Interviewer: A tryptophan on an early strand stands out in our target, a RelE/StbE family addiction module toxin from a Hyphomonadaceae bacterium.

The target sequence is MKILWLESAYLDLIGQIDFIATQNPNAAIGQLEVIENAVDNLSHFPEIGRPRRVASTRELIIQSSPLIVVYRYKPRKKVVQIIRVLHGKQNYPK

The starting minibinder is QSIRAFMEEILDKLLKKLRRLLHPPLEDNNNNEEDDDDDDDDDDDDEKVVSGEVPEKYERFLKERFEALMEQ

Modelled complex:
Amino acid sequence: MKILWLESAYLDLIGQIDFIATQNPNAAIGQLEVIENAVDNLSHFPEIGRPRRVASTRELIIQSSPLIVVYRYKPRKKVVQIIRVLHGKQNYPK
Amino acid sequence: QSIRAFMEEILDKLLKKLRRLLHPPLEDNNNNEEDDDDDDDDDDDDEKVVSGEVPEKYERFLKERFEALMEQ
């Protein structure tokens, strides 16, 4: 299974890591490691994320992180596209 | 001095992990075996994928942010 990062998701990740590093540089490394492992898990189990209203997209909620990985699974292409990396509280409507 | 060395080590580790994220090791089954499934809907031509290229501008941005933190 191929993992493809969209620029939007990579920018999201850079911004999240930058923010965490301003608070705790070691935590930034830990969170990036958690994301790396979660995405690797998607390469083996692409359907573990929660389906979104858009039919081809899913949310991976990570127990050890406030970050949520939004991705699209294309089974015929055997590809997982990482679309966004969001902070869990920022996704709630006010 | 030791704080600067520590922050430089953190930055180096972050950059290495970001690069691995975009280009996983060959042992991660990076077989570019073509999928001849031609029934897929490639309707995302306008979406930019970061794979296959190291985004130097994003790494430079992160380096500049870390240097600013070290000057605080």
């Amino acid at each position: 299974m191929k993992i493809l990062w969209l620029e939007s998701a990579y920018l999201d990740l850079i911004g999240q890591i930058d923010f965490i590093a301003t608070q705790n540089p070691n935590a930034a490394i830990g969170q990036l490691e958690v994301i790396e492992n979660a995405v690797d898990n998607l390469s083996h189990f692409p359907e573990i994320g929660r389906p979104r209203r858009v039919a081809s997209t899913r949310e991976l909620i990570i127990q050890s992180s406030p970050l949520i990985v939004v991705y699209r699974y294309k089974p015929r292409k055997k590809v997982v596209q990482i679309i966004r990396v969001l902070h869990g509280k920022q996704n709630y409507p006010k | 001095q030791s704080i600067r060395a520590f922050m430089e080590e953190i930055l180096d580790k972050l950059l290495k992990k970001l690069r691995r994220l975009l280009h996983p090791p060959l042992e991660d089954n990076n077989n570019n075996e073509e999928d001849d499934d031609d029934d897929d809907d490639d309707d995302d031509d306008d979406e930019k994928v970061v794979s296959g290229e190291v985004p130097e501008k994003y790494e430079r941005f992160l380096k500049e942010r870390f240097e600013a933190l070290m000057e605080q």

How does the binder meet that tryptophan?

Designer: Its first helix and a loop flank target Trp5, while its last helix lies along the target's Tyr10 to Thr22. All structures and outcomes here are computed predictions, untested by experiment.

Interviewer: With the starting binder as the reference, what about glutamate in place of its Arg20 and isoleucine in place of its Glu47?

Designer: The pair is predicted to be harmful. Arg20 only grazes target Glu36, but Glu47, in the loop, forms a salt bridge with target Arg72 that isoleucine cannot make. The variant has no reliable placement, so any cause is an inference.

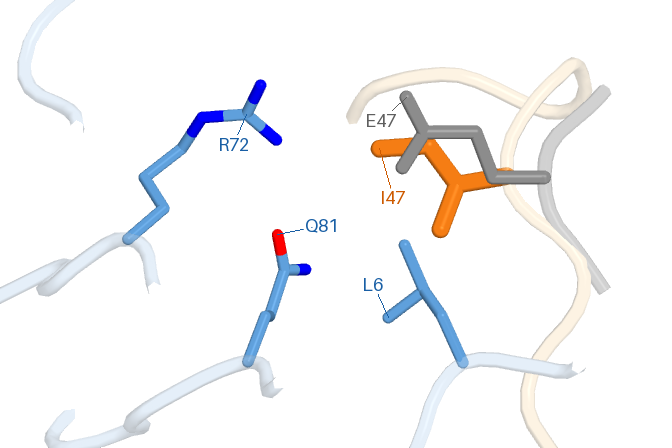
Isoleucine (orange) in place of Glu47 (gray), with target Leu6, Arg72 and Gln81 in blue. In every panel, a dashed line is a polar contact in that particular model; the text counts only contacts that most of the models share.

Interviewer: Next, glutamate in place of Leu21 and lysine in place of Pro55?

Designer: That is predicted to bind worse, with an uncertain pose. Leu21 rests against target Trp5, and Pro55 against target Tyr10. Charges may sit poorly beside those aromatic rings.

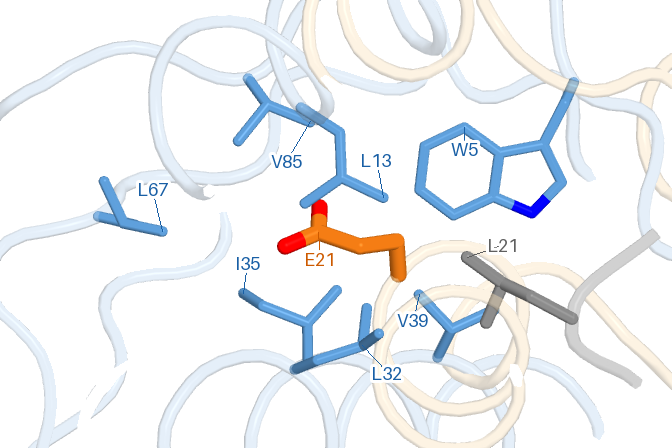
Glutamate in place of Leu21, overlaid on the earlier pose, near target Trp5, Leu32 and Val39.

Interviewer: And tryptophan in place of Ile10, with serine in place of Asp41?

Designer: These are computed to be unfavorable, and the binder's position becomes unclear. Ile10, in the first helix, fits against target Pro25, Asn26 and Ile29, where tryptophan may be too large. Asp41 hardly reaches the target.

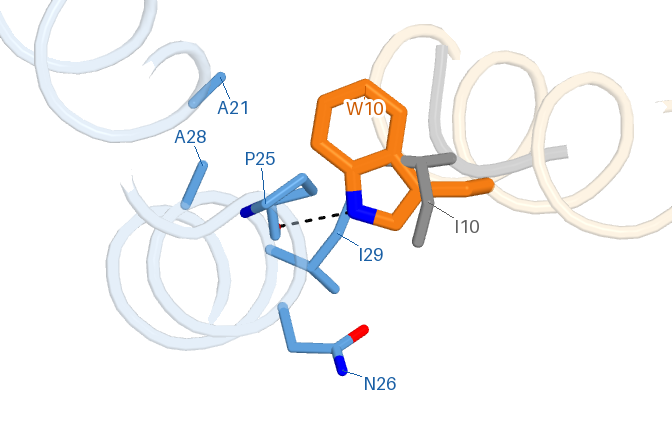
Tryptophan in place of Ile10, near target Pro25, Asn26 and Ile29.

Interviewer: What of phenylalanine in place of Leu18 and methionine in place of Glu47?

Designer: The prediction is deleterious, without a dependable pose. A rigid ring might crowd target Tyr10, Leu13 and Leu32, which surround Leu18, and methionine gives up the charge pairing with target Arg72.

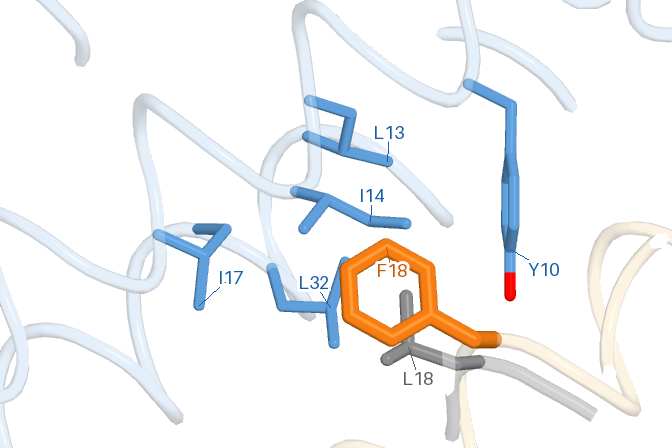
Phenylalanine in place of Leu18, near target Tyr10, Leu13 and Leu32.

Interviewer: Suppose we put tyrosine in place of Lys13 and phenylalanine in place of Leu14.

Designer: It is predicted to bind worse. Lys13 leans on target Ile29, and Leu14 nestles among target Ile17, Ala28, Ile29 and Leu32. The rings may not fit, though the pose is too uncertain to tell.

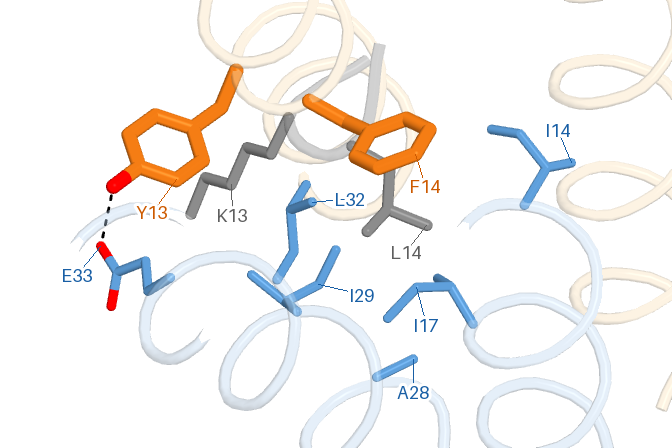
Tyrosine in place of Lys13 and phenylalanine in place of Leu14, near target Ile17, Ile29 and Leu32.

Interviewer: In the loop, tyrosine in place of Glu47 and methionine in place of Val50?

Designer: Together they are predicted to be harmful, leaving the pose unresolved. Val50 makes a backbone hydrogen bond with target Trp5, and valine's branched shape suits such strand-like pairing. Losing that shape, or the acid at 47, could be responsible.

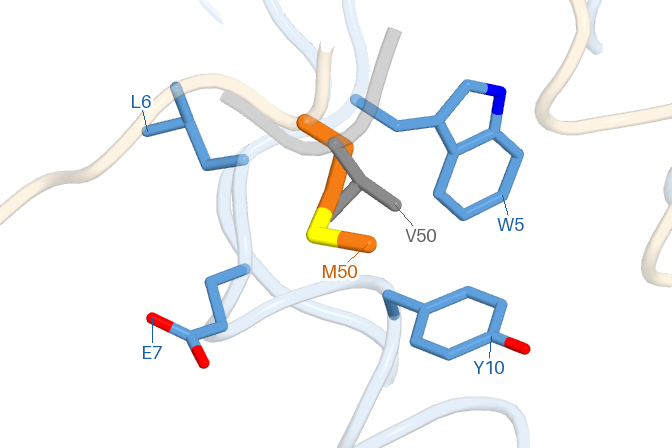
Methionine in place of Val50, near target Trp5, Glu7 and Tyr10.

Interviewer: How about aspartate in place of Glu47 and valine in place of Pro55?

Designer: This is predicted to bind far better and becomes the reference. Asp47 keeps the negative charge but only skims target Arg72. Val55, in the last helix, keeps the contact with target Tyr10 and adds a backbone hydrogen bond to it, perhaps using the amide hydrogen proline lacks. Binder Leu21 also gains a backbone hydrogen bond to target Trp5. Neither mutation can be credited alone.

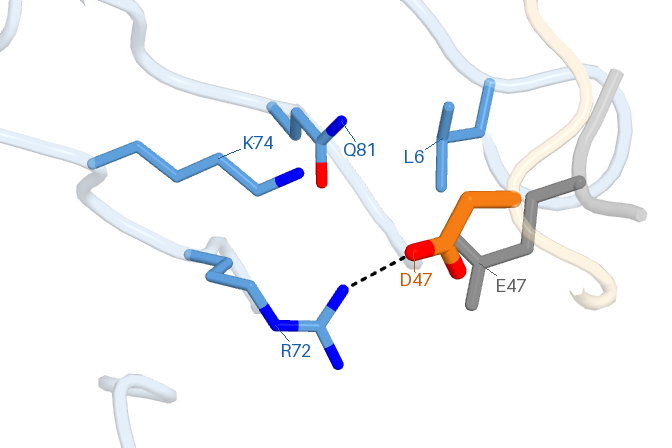
Aspartate in place of Glu47, near target Leu6, Arg72 and Lys74.

Interviewer: From there, leucine in place of Ile10 and arginine in place of Val50?

Designer: They are predicted to be very harmful, with no trustworthy pose. Leucine changes the shape facing target Pro25 and Ile29, while arginine brings a long, charged chain to the spot beside target Trp5 and Tyr10. Either could spoil the fit.

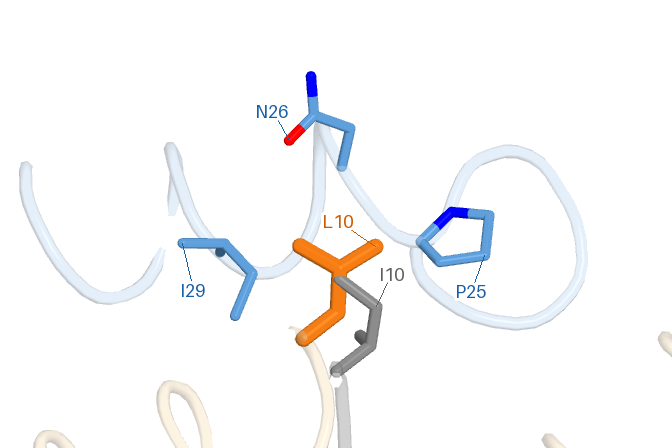
Leucine in place of Ile10, near target Pro25, Asn26 and Ile29.

Interviewer: Then tyrosine in place of Leu14 and histidine in place of Leu69?

Designer: The result is computed to be strongly unfavorable, and the placement is doubtful. Like phenylalanine, tyrosine may overfill the hollow by target Ile17 and Leu32. Histidine also makes the last helix more polar opposite target Thr22.

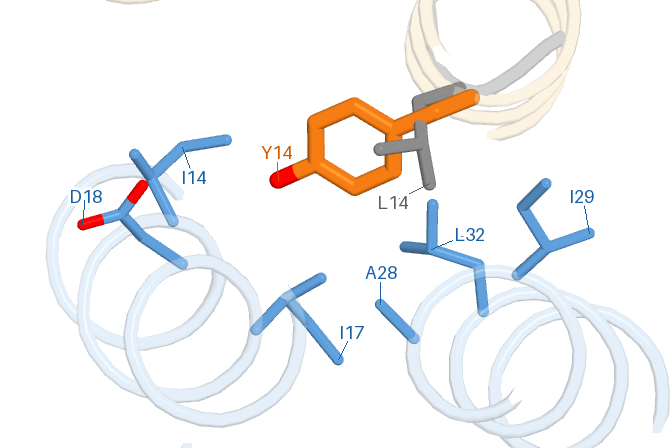
Tyrosine in place of Leu14, near target Ile17, Ala28 and Leu32.

Interviewer: What follows from asparagine in place of Lys13 and tyrosine in place of Phe66?

Designer: The design is predicted to bind much worse. Asn13 nearly loses touch with target Ile29. Tyr66 still meets target Ala21, but binder Phe61 loses target Ile14 and Asp18. Thinner nonpolar contact may be the cost.

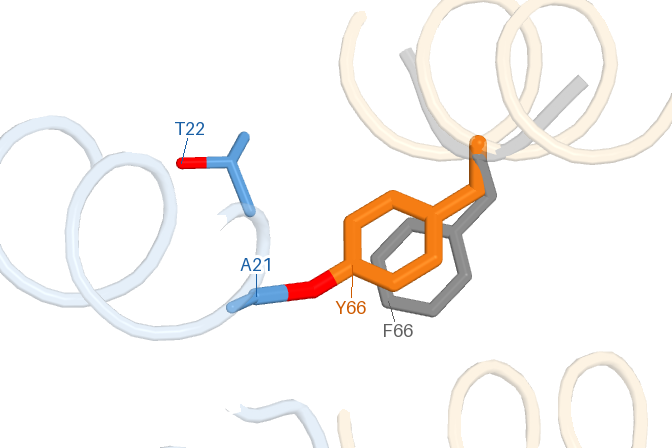
Tyrosine in place of Phe66, near target Ala21 and Thr22.

Interviewer: And asparagine in place of Arg20, with alanine in place of Leu21?

Designer: That round is predicted to be highly deleterious, with no settled pose. In the reference, Arg20 has a salt bridge to target Glu36, which asparagine cannot form. Alanine is probably too small to cover target Trp5 as Leu21 does.

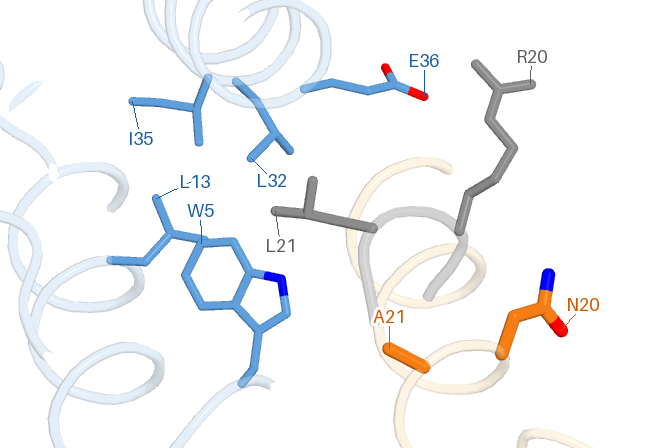
Asparagine in place of Arg20 and alanine in place of Leu21, overlaid on the earlier pose, near target Trp5 and Glu36.

Interviewer: Consider glutamine in place of Lys48 and glutamate in place of Arg65.

Designer: The pair is predicted to be neutral, so the reference stays. Gln48 loses a salt bridge to target Glu7 but keeps the backbone hydrogen bond. Glu65 trades a salt bridge with target Asp18 for a like charge beside it. Neither bridge seems essential, though a new one between binder Asp45 and target Lys74 may compensate.

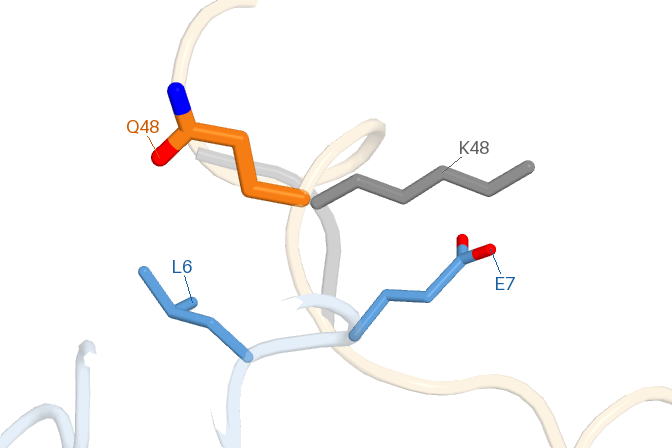
Glutamine in place of Lys48, near target Leu6 and Glu7.

Interviewer: What about leucine in place of Met7 and valine in place of Leu22?

Designer: These are predicted to be helpful and are carried forward. Leu7 still meets target Pro25, and Val22 still meets target Trp5 and Tyr10. Neighboring Leu21 now reaches target Val39, suggesting a small resettling of the first helix, but the contacts explain little more.

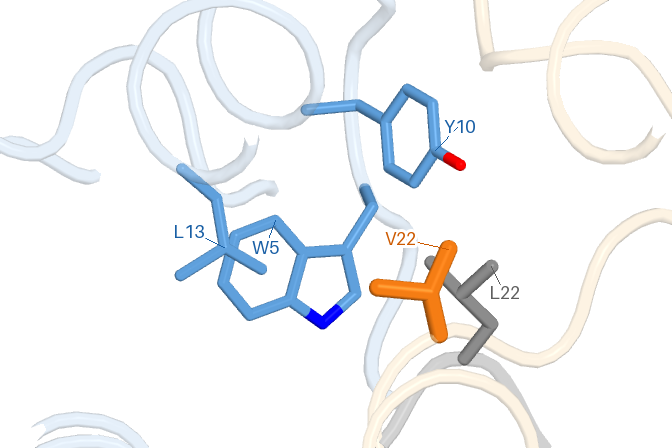
Valine in place of Leu22, near target Trp5, Tyr10 and Leu13.

Interviewer: Now glutamate in place of Asp45 and glycine in place of Tyr58?

Designer: That is predicted to bind better and becomes the reference. Position 45 has no lasting target contact either way. Glycine gives up most of tyrosine's contact with target Tyr10, Leu11 and Ile14, yet binder Leu18 and Leu62 both gain contact with target Ile14. Removing the ring may let the helices settle closer.

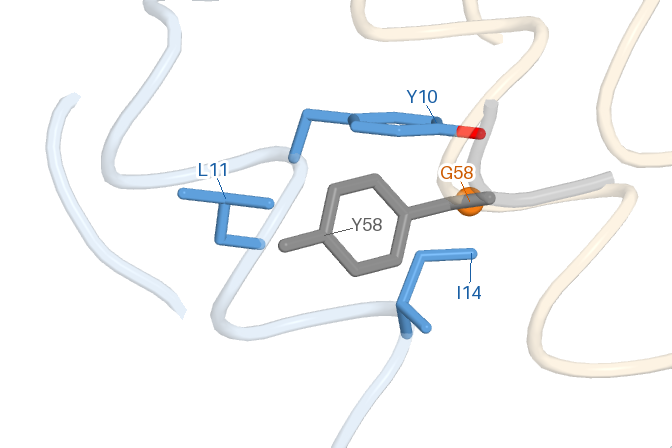
Glycine in place of Tyr58, near target Tyr10, Leu11 and Ile14.

Interviewer: Then lysine in place of Arg20 and isoleucine in place of Val22?

Designer: They are predicted to be harmless but bring no gain, and are not kept. Lys20 lets go of target Glu36, so that bridge looks dispensable. Ile22 meets target Trp5 and Tyr10 as valine does.

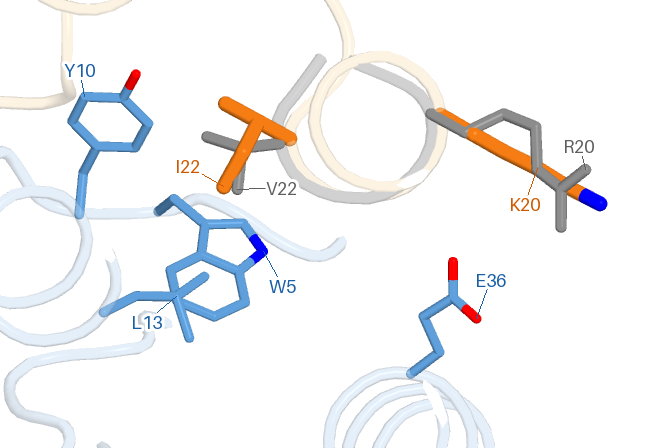
Lysine in place of Arg20 and isoleucine in place of Val22, near target Trp5, Tyr10 and Glu36.

Interviewer: And isoleucine in place of Val22, this time with arginine in place of Lys48?

Designer: The prediction is neutral, leaving the reference unchanged. Isoleucine keeps the same aromatic partners, and Arg48 retains the backbone hydrogen bond to target Glu7, which needs no particular side chain.

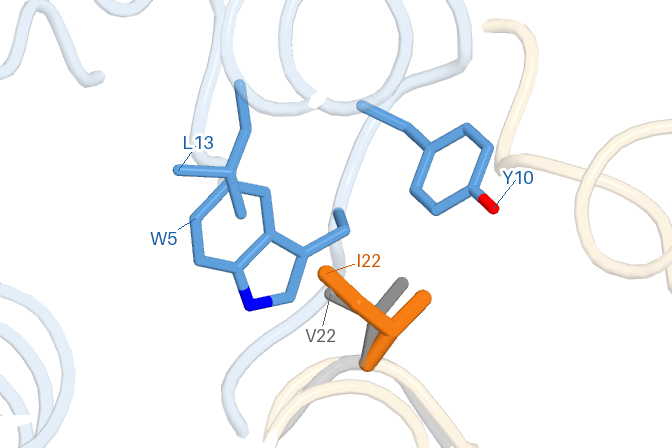
Isoleucine in place of Val22, near target Trp5, Tyr10 and Leu13.

Interviewer: What about lysine in place of Val22 and glutamine in place of Glu45?

Designer: This is computed to be very unfavorable. Lys22 loses target Trp5 and Tyr10, and Leu21 loses its hydrogen bond to that tryptophan. Position 45 still has no stable partner, so charge at a nonpolar site is the likelier cause.

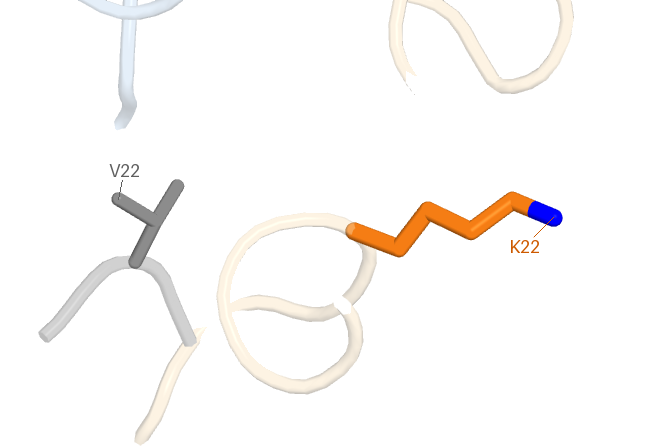
Lysine in place of Val22, with the old binder overlaid on the new pose and no target residue near enough to draw.

Interviewer: And threonine in place of Lys13, with threonine in place of Arg65?

Designer: The combination is predicted to be beneficial and is kept. Thr13 holds the contact with target Ile29, perhaps through a methyl group that asparagine lacks. Thr65 replaces the salt bridge to target Asp18 with a hydrogen bond. Binder Val54 also reaches target Leu11, while Arg20 loses its bridge. The credit cannot be divided.

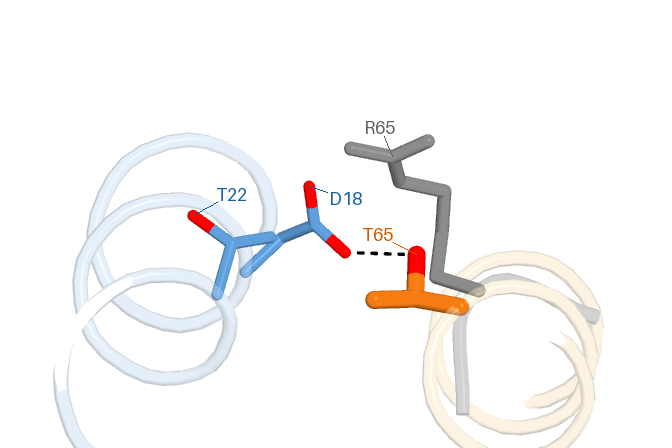
Threonine in place of Arg65, near target Asp18 and Thr22.

Interviewer: Which design is best overall?

Designer: That last one, predicted to bind far better than the start, with a confidently modelled interface. It carries Leu7, Thr13, Val22, Glu45, Asp47, Val55, Gly58 and Thr65.

Its sequence is QSIRAFLEEILDTLLKKLRRLVHPPLEDNNNNEEDDDDDDDDDDEDDKVVSGEVVEKGERFLKETFEALMEQ

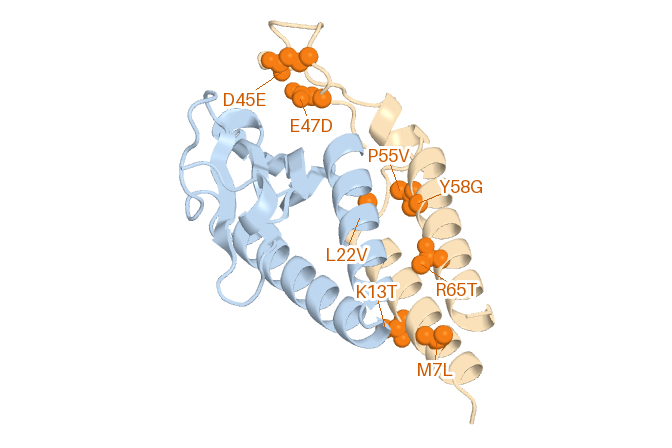
The final complex, target pale blue and binder pale orange, with side chains that differ from the start as orange spheres.

Interviewer: So what does this target want from a binder?

Designer: The predictions favor aliphatic side chains around target Trp5 and Tyr10: leucine at binder position 21, valine or isoleucine at 22, and valine at 50 and 55. Binder Ile10, Leu14 and Leu18 cover the nonpolar patch from target Pro25 to Leu32, and Phe61 and Leu62 cover target Ile14.

Among polar contacts, they favor loop backbone bonds from 48 and 50 to target Glu7 and Trp5, and an acid at 47, which bridges to target Arg72 in the final model. Binder Lys17 pairs with target Glu33 and Glu36, and threonine suits 65, beside target Asp18. The salt bridges from 20, 48 and 65 appear optional, as does the ring at 58.

Because mutations come in pairs, single-position advice is tentative, but the predictions argue against aromatic rings at 10, 14 and 18, charges at 21, 22, 50 and 55, and shrinking Leu21.